# Tuning a minibinder against a Spo0A C-terminal domain protein

The target is a Lachnospiraceae protein containing the C-terminal domain of sporulation initiation factor Spo0A. Its site is a mostly helical surface that mixes hydrophobic and charged side chains.

Target sequence: MDEIHKLLWRIGLRPNYVGYHYLAYAIKLVTEDETYLFNVTKRLYPEIASHSGTKVKNVERAIRSLITNYWDQFGGSYLSHLFGCPIVTKPYTREFIAILANILKLNTYV

Starting 78-residue minibinder: MSEEEYVLKAFEKYGVRNLKDAMKLSDEELKKIYEKVLKKLTGEYREEFKEIAKEDNPRTALIVILMVLQRIVKKRNQ

Initially, binder helix 2 lies against target Phe83, while helices 4 and 5 surround target Phe38 and Arg94. Helix 5 also reaches target Glu34 and Glu95. All structures and outcomes here are predictions, so real binding may differ.

Each trial mutates the template, meaning the best binder so far.

## 1. I52V

I52V versus the template is about a tie in predicted binding. Valine touches target Phe38 and Arg94 just as isoleucine does, so the extra carbon seems dispensable, although binder Tyr45 loses its contact with that phenylalanine. The template keeps Ile52.

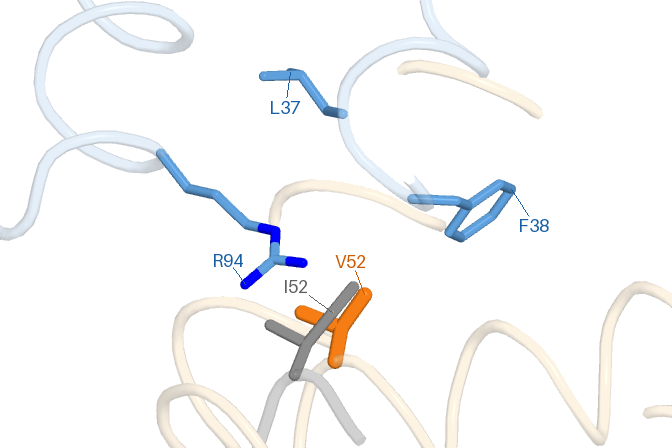
I52V is shown near target Leu37, Phe38 and Arg94, with the old side chain gray, the new one orange and target residues blue. Here and below, any dashes link polar atoms that lie close in one sampled model; some don't hold up in repeat predictions, and the text doesn't count them.

## 2. K40E and E48L

The sequence containing K40E and E48L is predicted to bind more tightly, and becomes the template. In helix 4, Leu48 replaces a glutamate against target Phe38, plausibly offering the ring a better nonpolar partner. Binder Arg59 also gains a salt bridge to target Glu95. Position 40, in helix 3, has no stable target contact either way, but an indirect contribution remains possible.

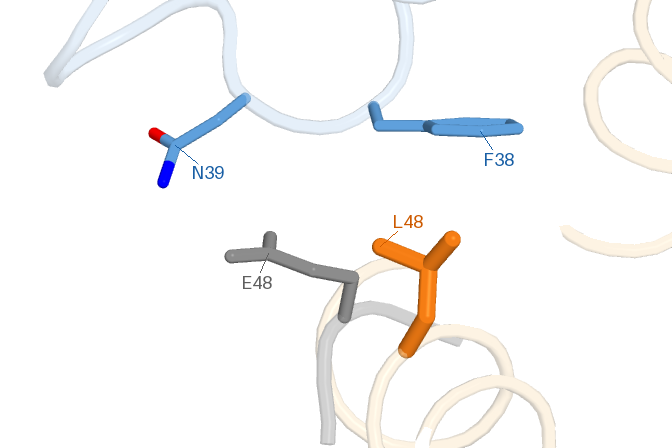
E48L appears beside target Phe38 and Asn39.

## 3. L48N, I52V and R59K

With L48N, I52V and R59K, predicted affinity decreases sharply. In the template, Leu48 and Ile52 cover target Phe38, and Arg59 pairs with target Glu95. The variant cannot be placed reliably on the target, so there are no new contacts to explain the loss. Since I52V alone is roughly neutral, the other mutations or the combination are likelier causes.

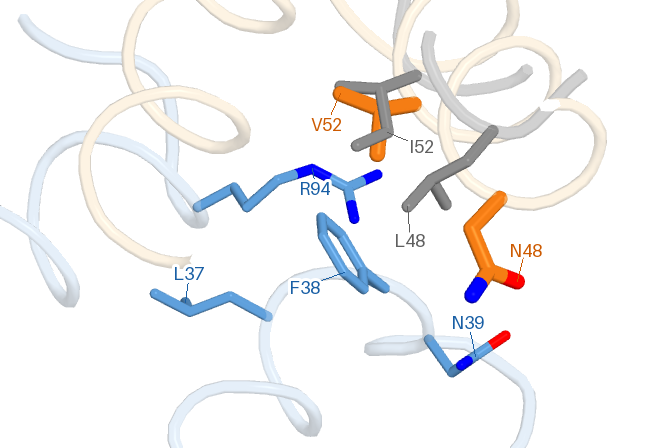
I52V and L48N are drawn with target Leu37, Phe38, Asn39 and Arg94.

## 4. K20N, D56N and V68Y

The modelled effect of K20N, D56N and V68Y on target engagement is a large reduction, with no dependable binding geometry. The template's Lys20 touches target Cys85, its Asp56 pairs with target Arg94, and its Val68 nestles among target Glu34, Thr35, Leu37 and Phe38. Neutralizing the aspartate could be costly, as could forcing a tyrosine into the valine's space.

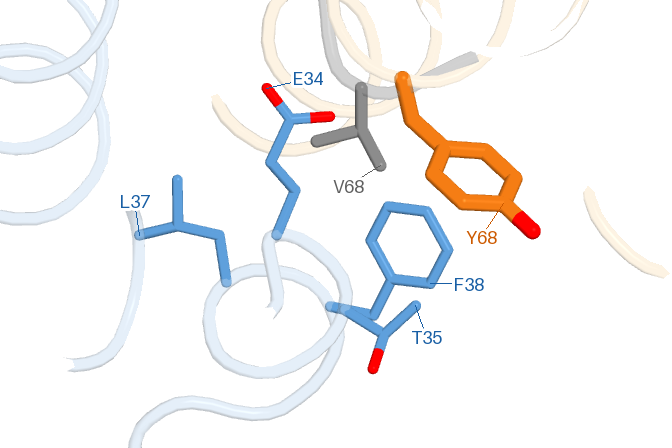
V68Y is shown among target Glu34, Thr35, Leu37 and Phe38.

## 5. L48M and L69Y

For L48M and L69Y, the model expects binding to fall steeply. Binder Leu48 rests on target Phe38, which Leu69 in helix 5 only grazes. The variant's placement is uncertain, and those modest contacts hardly explain such a drop. Perhaps the tyrosine disturbs the binder's own packing.

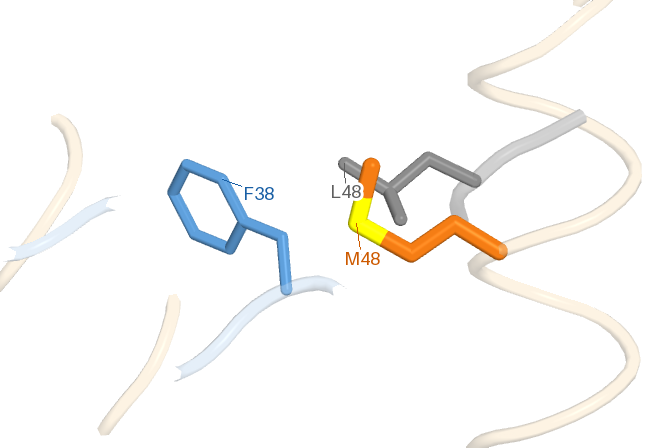
L48M appears next to target Phe38.

## 6. L19Q, I52M and R71D

L19Q, I52M and R71D versus the template gives the template a large predicted advantage. Binder Leu19 sits against target Phe83, whereas Gln19 only brushes it. In helix 5, Asp71 brings a negative charge close to target Glu34, and Arg59 loses its salt bridge to target Glu95. Binder Met52 retains the isoleucine's partners, so repulsion and lost contacts elsewhere look more responsible.

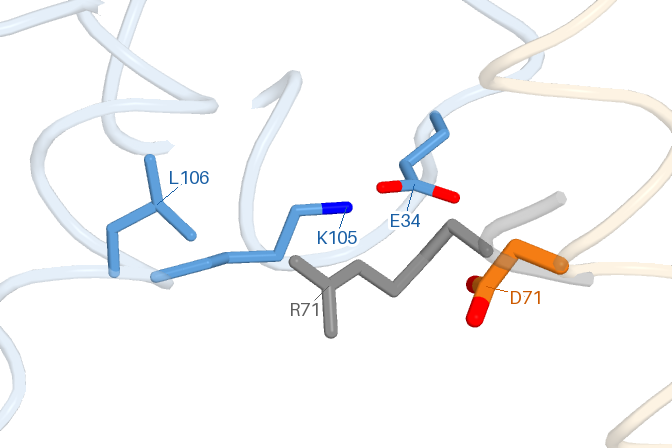
R71D is drawn with target Glu34, Lys105 and Leu106.

## 7. L48F, I52A and I72R

The sequence containing L48F, I52A and I72R is predicted to bind far more loosely, without a convincing docked arrangement. Binder Leu48 and Ile52 both meet target Phe38, so enlarging one while shrinking the other may spoil the fit around that ring. Binder Ile72 only skims target Thr35, leaving the arginine's role unclear.

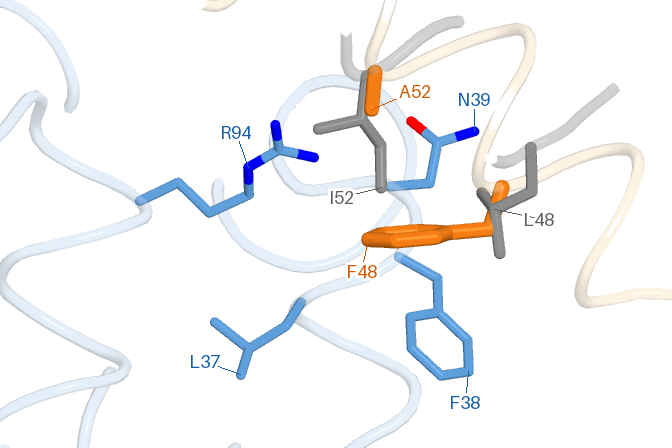
L48F and I52A are shown near target Leu37, Phe38, Asn39 and Arg94.

## 8. E55Q, I65V and M67Q

Given E55Q, I65V and M67Q, affinity is expected to decrease greatly. No trustworthy complex emerges, but the template offers clues. Its Glu55 forms a salt bridge with target Arg94, which neutral glutamine cannot reproduce, and its Met67 lies on target Ala98 and Asn102, where a more polar residue may fit poorly. I65V trims a side chain touching target Phe38.

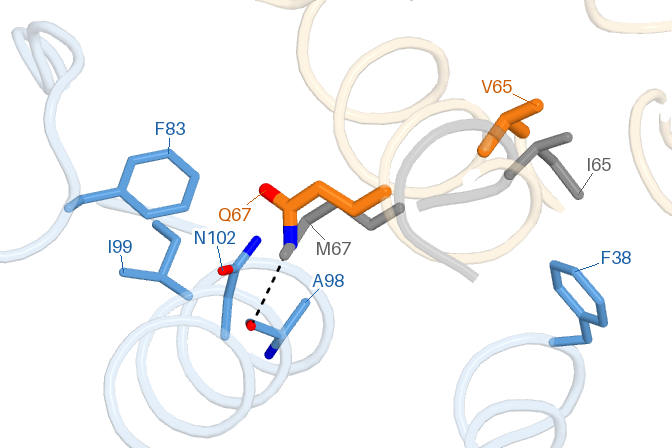
M67Q and I65V appear with target Phe38, Ala98 and Asn102.

## 9. E55S, D56E and R71T

E55S, D56E and R71T leave computed target engagement far below the template's, and the binder's position unresolved. Binder Glu55 and Asp56 both pair with target Arg94, so removing one carboxylate and extending the other may disrupt that arrangement. Threonine also lacks the reach of binder Arg71, which lies along target Glu34 and Lys105.

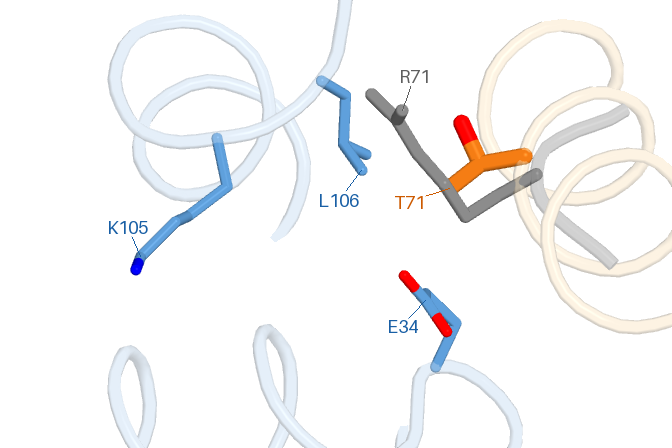
R71T is shown beside target Glu34, Lys105 and Leu106.

## 10. A22I

For A22I, the model expects binding to rise, and the mutation joins the template. Neither residue at this helix 2 position makes a lasting target contact. However, neighboring Met23 now reaches target Ile99, binder Arg59 leans on target Glu95, and binder Val64 regains target Phe38. The larger side chain probably adjusts the binder's internal packing and thereby the surface it presents.

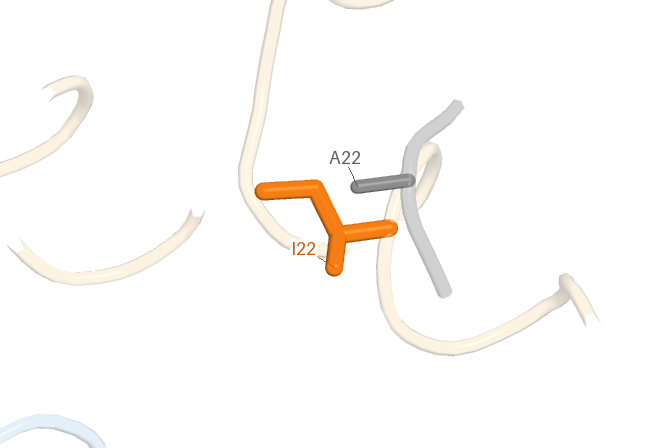
A22I is shown with no target residue near enough to draw.

## 11. D56K, R59L and I65G

Comparing D56K, R59L and I65G with the template, predicted binding strongly favors the template. The variant has no well-defined placement, and each mutation is a plausible liability. Lys56 reverses a binder charge facing target Arg94, Leu59 removes a positive charge beside target Glu95, and Gly65 gives up a side chain against target Phe38 while possibly loosening helix 5.

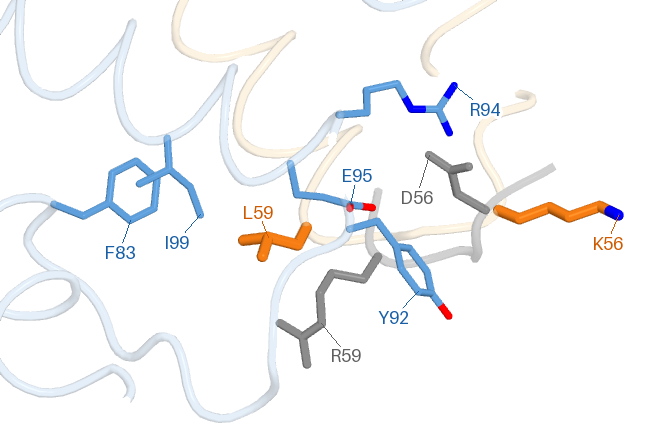
R59L and D56K are drawn near target Tyr92, Arg94 and Glu95.

## 12. K20Q, M23F and I65V

The sequence containing K20Q, M23F and I65V binds more tightly in the prediction, and all three carry forward. In helix 2, Gln20 keeps the lysine's packing and adds hydrogen bonds to the target's Phe83 backbone and Asn102. Binder Phe23 retains target Phe83, Cys85 and Ile99, a hydrophobic patch that should suit a ring, and adds Glu95. Binder Val65 still touches target Phe38, while binder Arg71 gains a hydrogen bond to the target's Thr31 backbone. Helix 2 may supply the benefit, but no mutation is isolated.

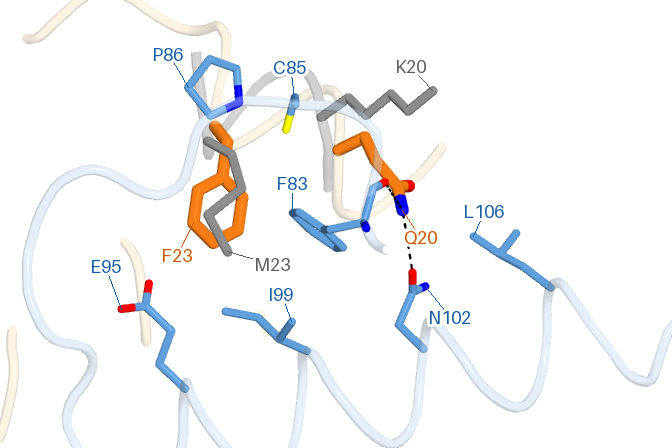
M23F and K20Q appear with target Phe83, Cys85, Glu95, Ile99 and Asn102.

## 13. I52E, T60W and V64I

With I52E, T60W and V64I, modelled affinity decreases sharply. Binder Glu52 trades packing on target Phe38 and Arg94 for a salt bridge to the latter. In helix 5, Trp60 leaves target Arg94 for Phe83, Glu95 and Ile99, and Ile64 loses target Phe38 while gaining other neighbors. The binder shifts, and its Gln20 lets go of target Phe83. Extra bulk may be levering the interface out of place despite the new contacts.

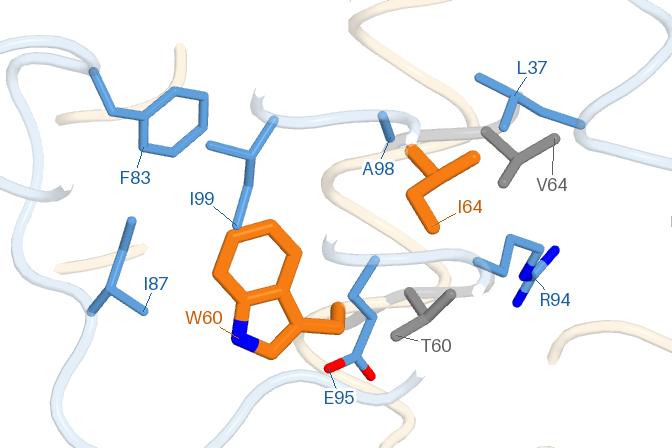
V64I and T60W are shown among target Leu37, Phe83, Arg94, Glu95 and Ile99.

## 14. L48N, T60S and V64A

The predicted effect of L48N, T60S and V64A is improved target engagement, making this the template. Where binder Thr60 touches target Arg94, Ser60 hydrogen-bonds to target Glu95 through both side chain and backbone. Binder Ala64 still meets target Leu37 and Phe38, and binder Asn48 keeps its contact with that ring, so leucine is not essential there. Smaller side chains may let helix 5 settle better, even though binder Phe23 loses target Cys85 and Glu95.

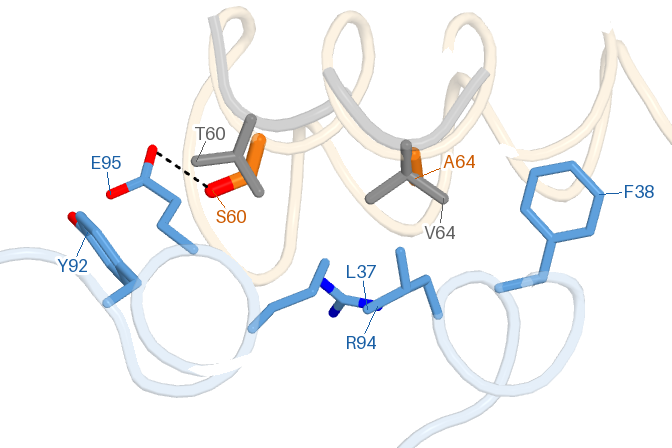
V64A and T60S are drawn with target Leu37, Phe38, Arg94 and Glu95.

## 15. Q20D, I52L and E55A

For Q20D, I52L and E55A, the model expects binding to fall a long way and finds no reliable complex. Binder Gln20 can donate a hydrogen bond to the target's Phe83 backbone, which a charged aspartate side chain cannot. E55A removes a salt bridge to target Arg94, and I52L alters the shape facing target Phe38. Any of these could contribute.

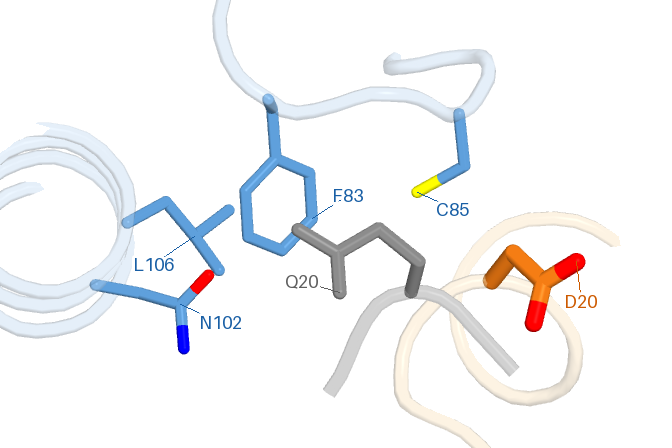
Q20D appears near target Phe83, Cys85 and Asn102.

## 16. Q20N, D56W and S60D

Q20N, D56W and S60D versus the template comes out heavily in the template's favor for predicted binding. The variant's docking is uncertain. Binder Asn20 may be too short for the glutamine's hydrogen bonds, Trp56 cannot keep the salt bridge to target Arg94, and Asp60 would confront target Glu95 with a like charge.

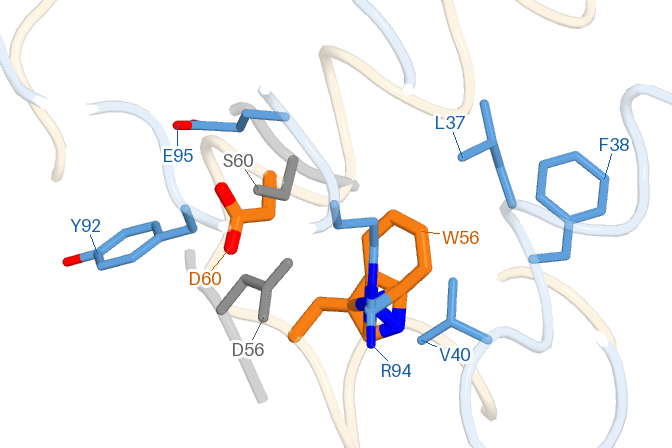
S60D and D56W are shown with target Tyr92, Arg94 and Glu95.

## 17. S60E, R71T and K74L

The sequence containing S60E, R71T and K74L is expected to bind much more loosely. Binder Glu60 pairs with target Arg94, but sits near negative Glu95 without the serine's hydrogen bonds. Binder Glu55 meanwhile loses that arginine, suggesting that the acids compete. Binder Thr71 hydrogen-bonds to target Glu34, giving up a salt bridge there and the hydrogen bond to target Thr31. Binder position 74 makes no consistent contact either way.

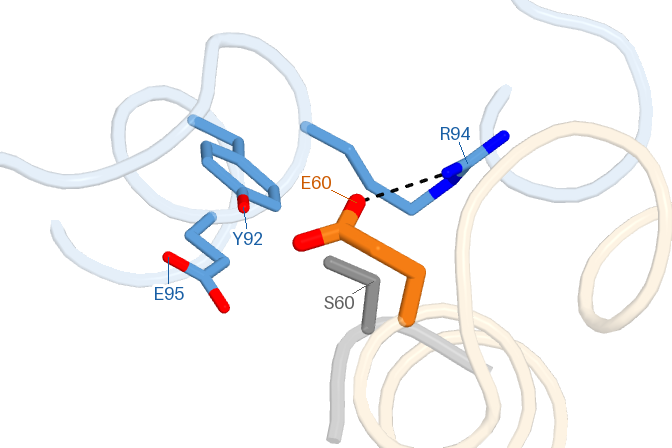
S60E is drawn beside target Tyr92, Arg94 and Glu95.

## 18. Y45L, R59K and S60T

Given Y45L, R59K and S60T, affinity is predicted to decrease, so the template stands. Binder Leu45 still touches target Phe38, and binder Lys59 preserves the salt bridge to target Glu95. Binder Thr60 rests against target Arg94 and Glu95 but lacks the serine's hydrogen bonds, while binder Ala64 loses target Leu37. The added methyl is a reasonable suspect, though it is not tested alone.

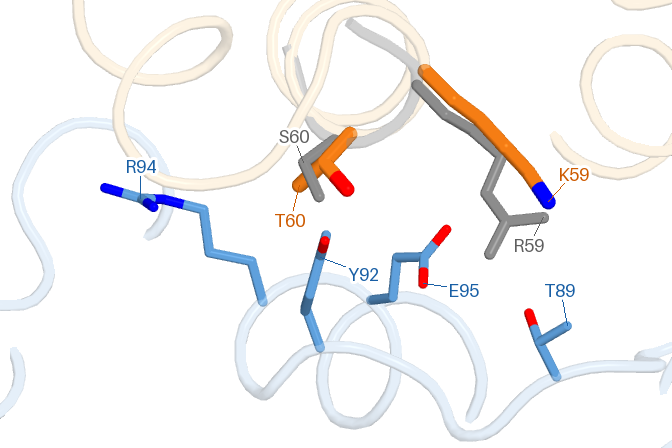
S60T and R59K appear with target Thr89, Tyr92, Arg94 and Glu95.

## What this target wants from a binder

The best design comes from trial 14 and is predicted to bind far better than the start, with a confidently modelled interface. It carries K20Q, A22I, M23F, K40E, E48N, T60S, V64A and I65V.

Final sequence: MSEEEYVLKAFEKYGVRNLQDIFKLSDEELKKIYEKVLKELTGEYRENFKEIAKEDNPRSALIAVLMVLQRIVKKRNQ

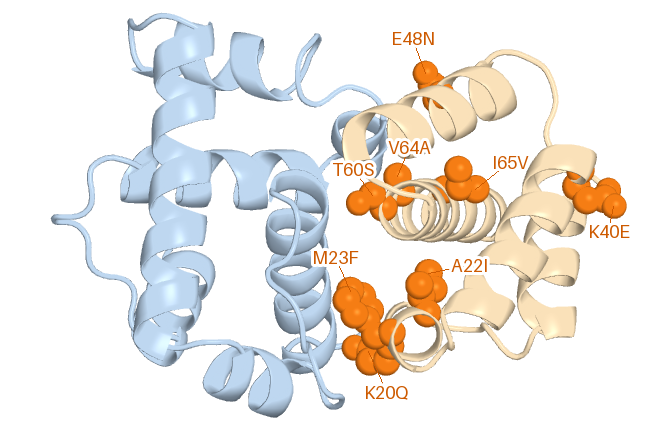
The final complex has the target in pale blue and the binder in pale orange, with side chains that differ from the start as orange spheres.

The predictions favor covering both target phenylalanines. Binder Leu19 and Phe23 meet target Phe83, with Gln20 hydrogen-bonding alongside and Ile22 apparently helping indirectly. Binder Tyr45, Ile52, Ala64, Val65 and Val68 give target Phe38 largely nonpolar surroundings, with room for polar Asn48.

They also favor complementary polar partners: binder Glu55 and Asp56 for target Arg94, a positive residue at 59 and a small serine at 60 for target Glu95, and binder Arg71 for target Glu34.

The computed results argue against replacing either of those binder acids, adding bulk at 60, 64 or 68, and placing negative charge at 20, 60 or 71. Most of this evidence comes from combined mutations, so the individual preferences remain inferences.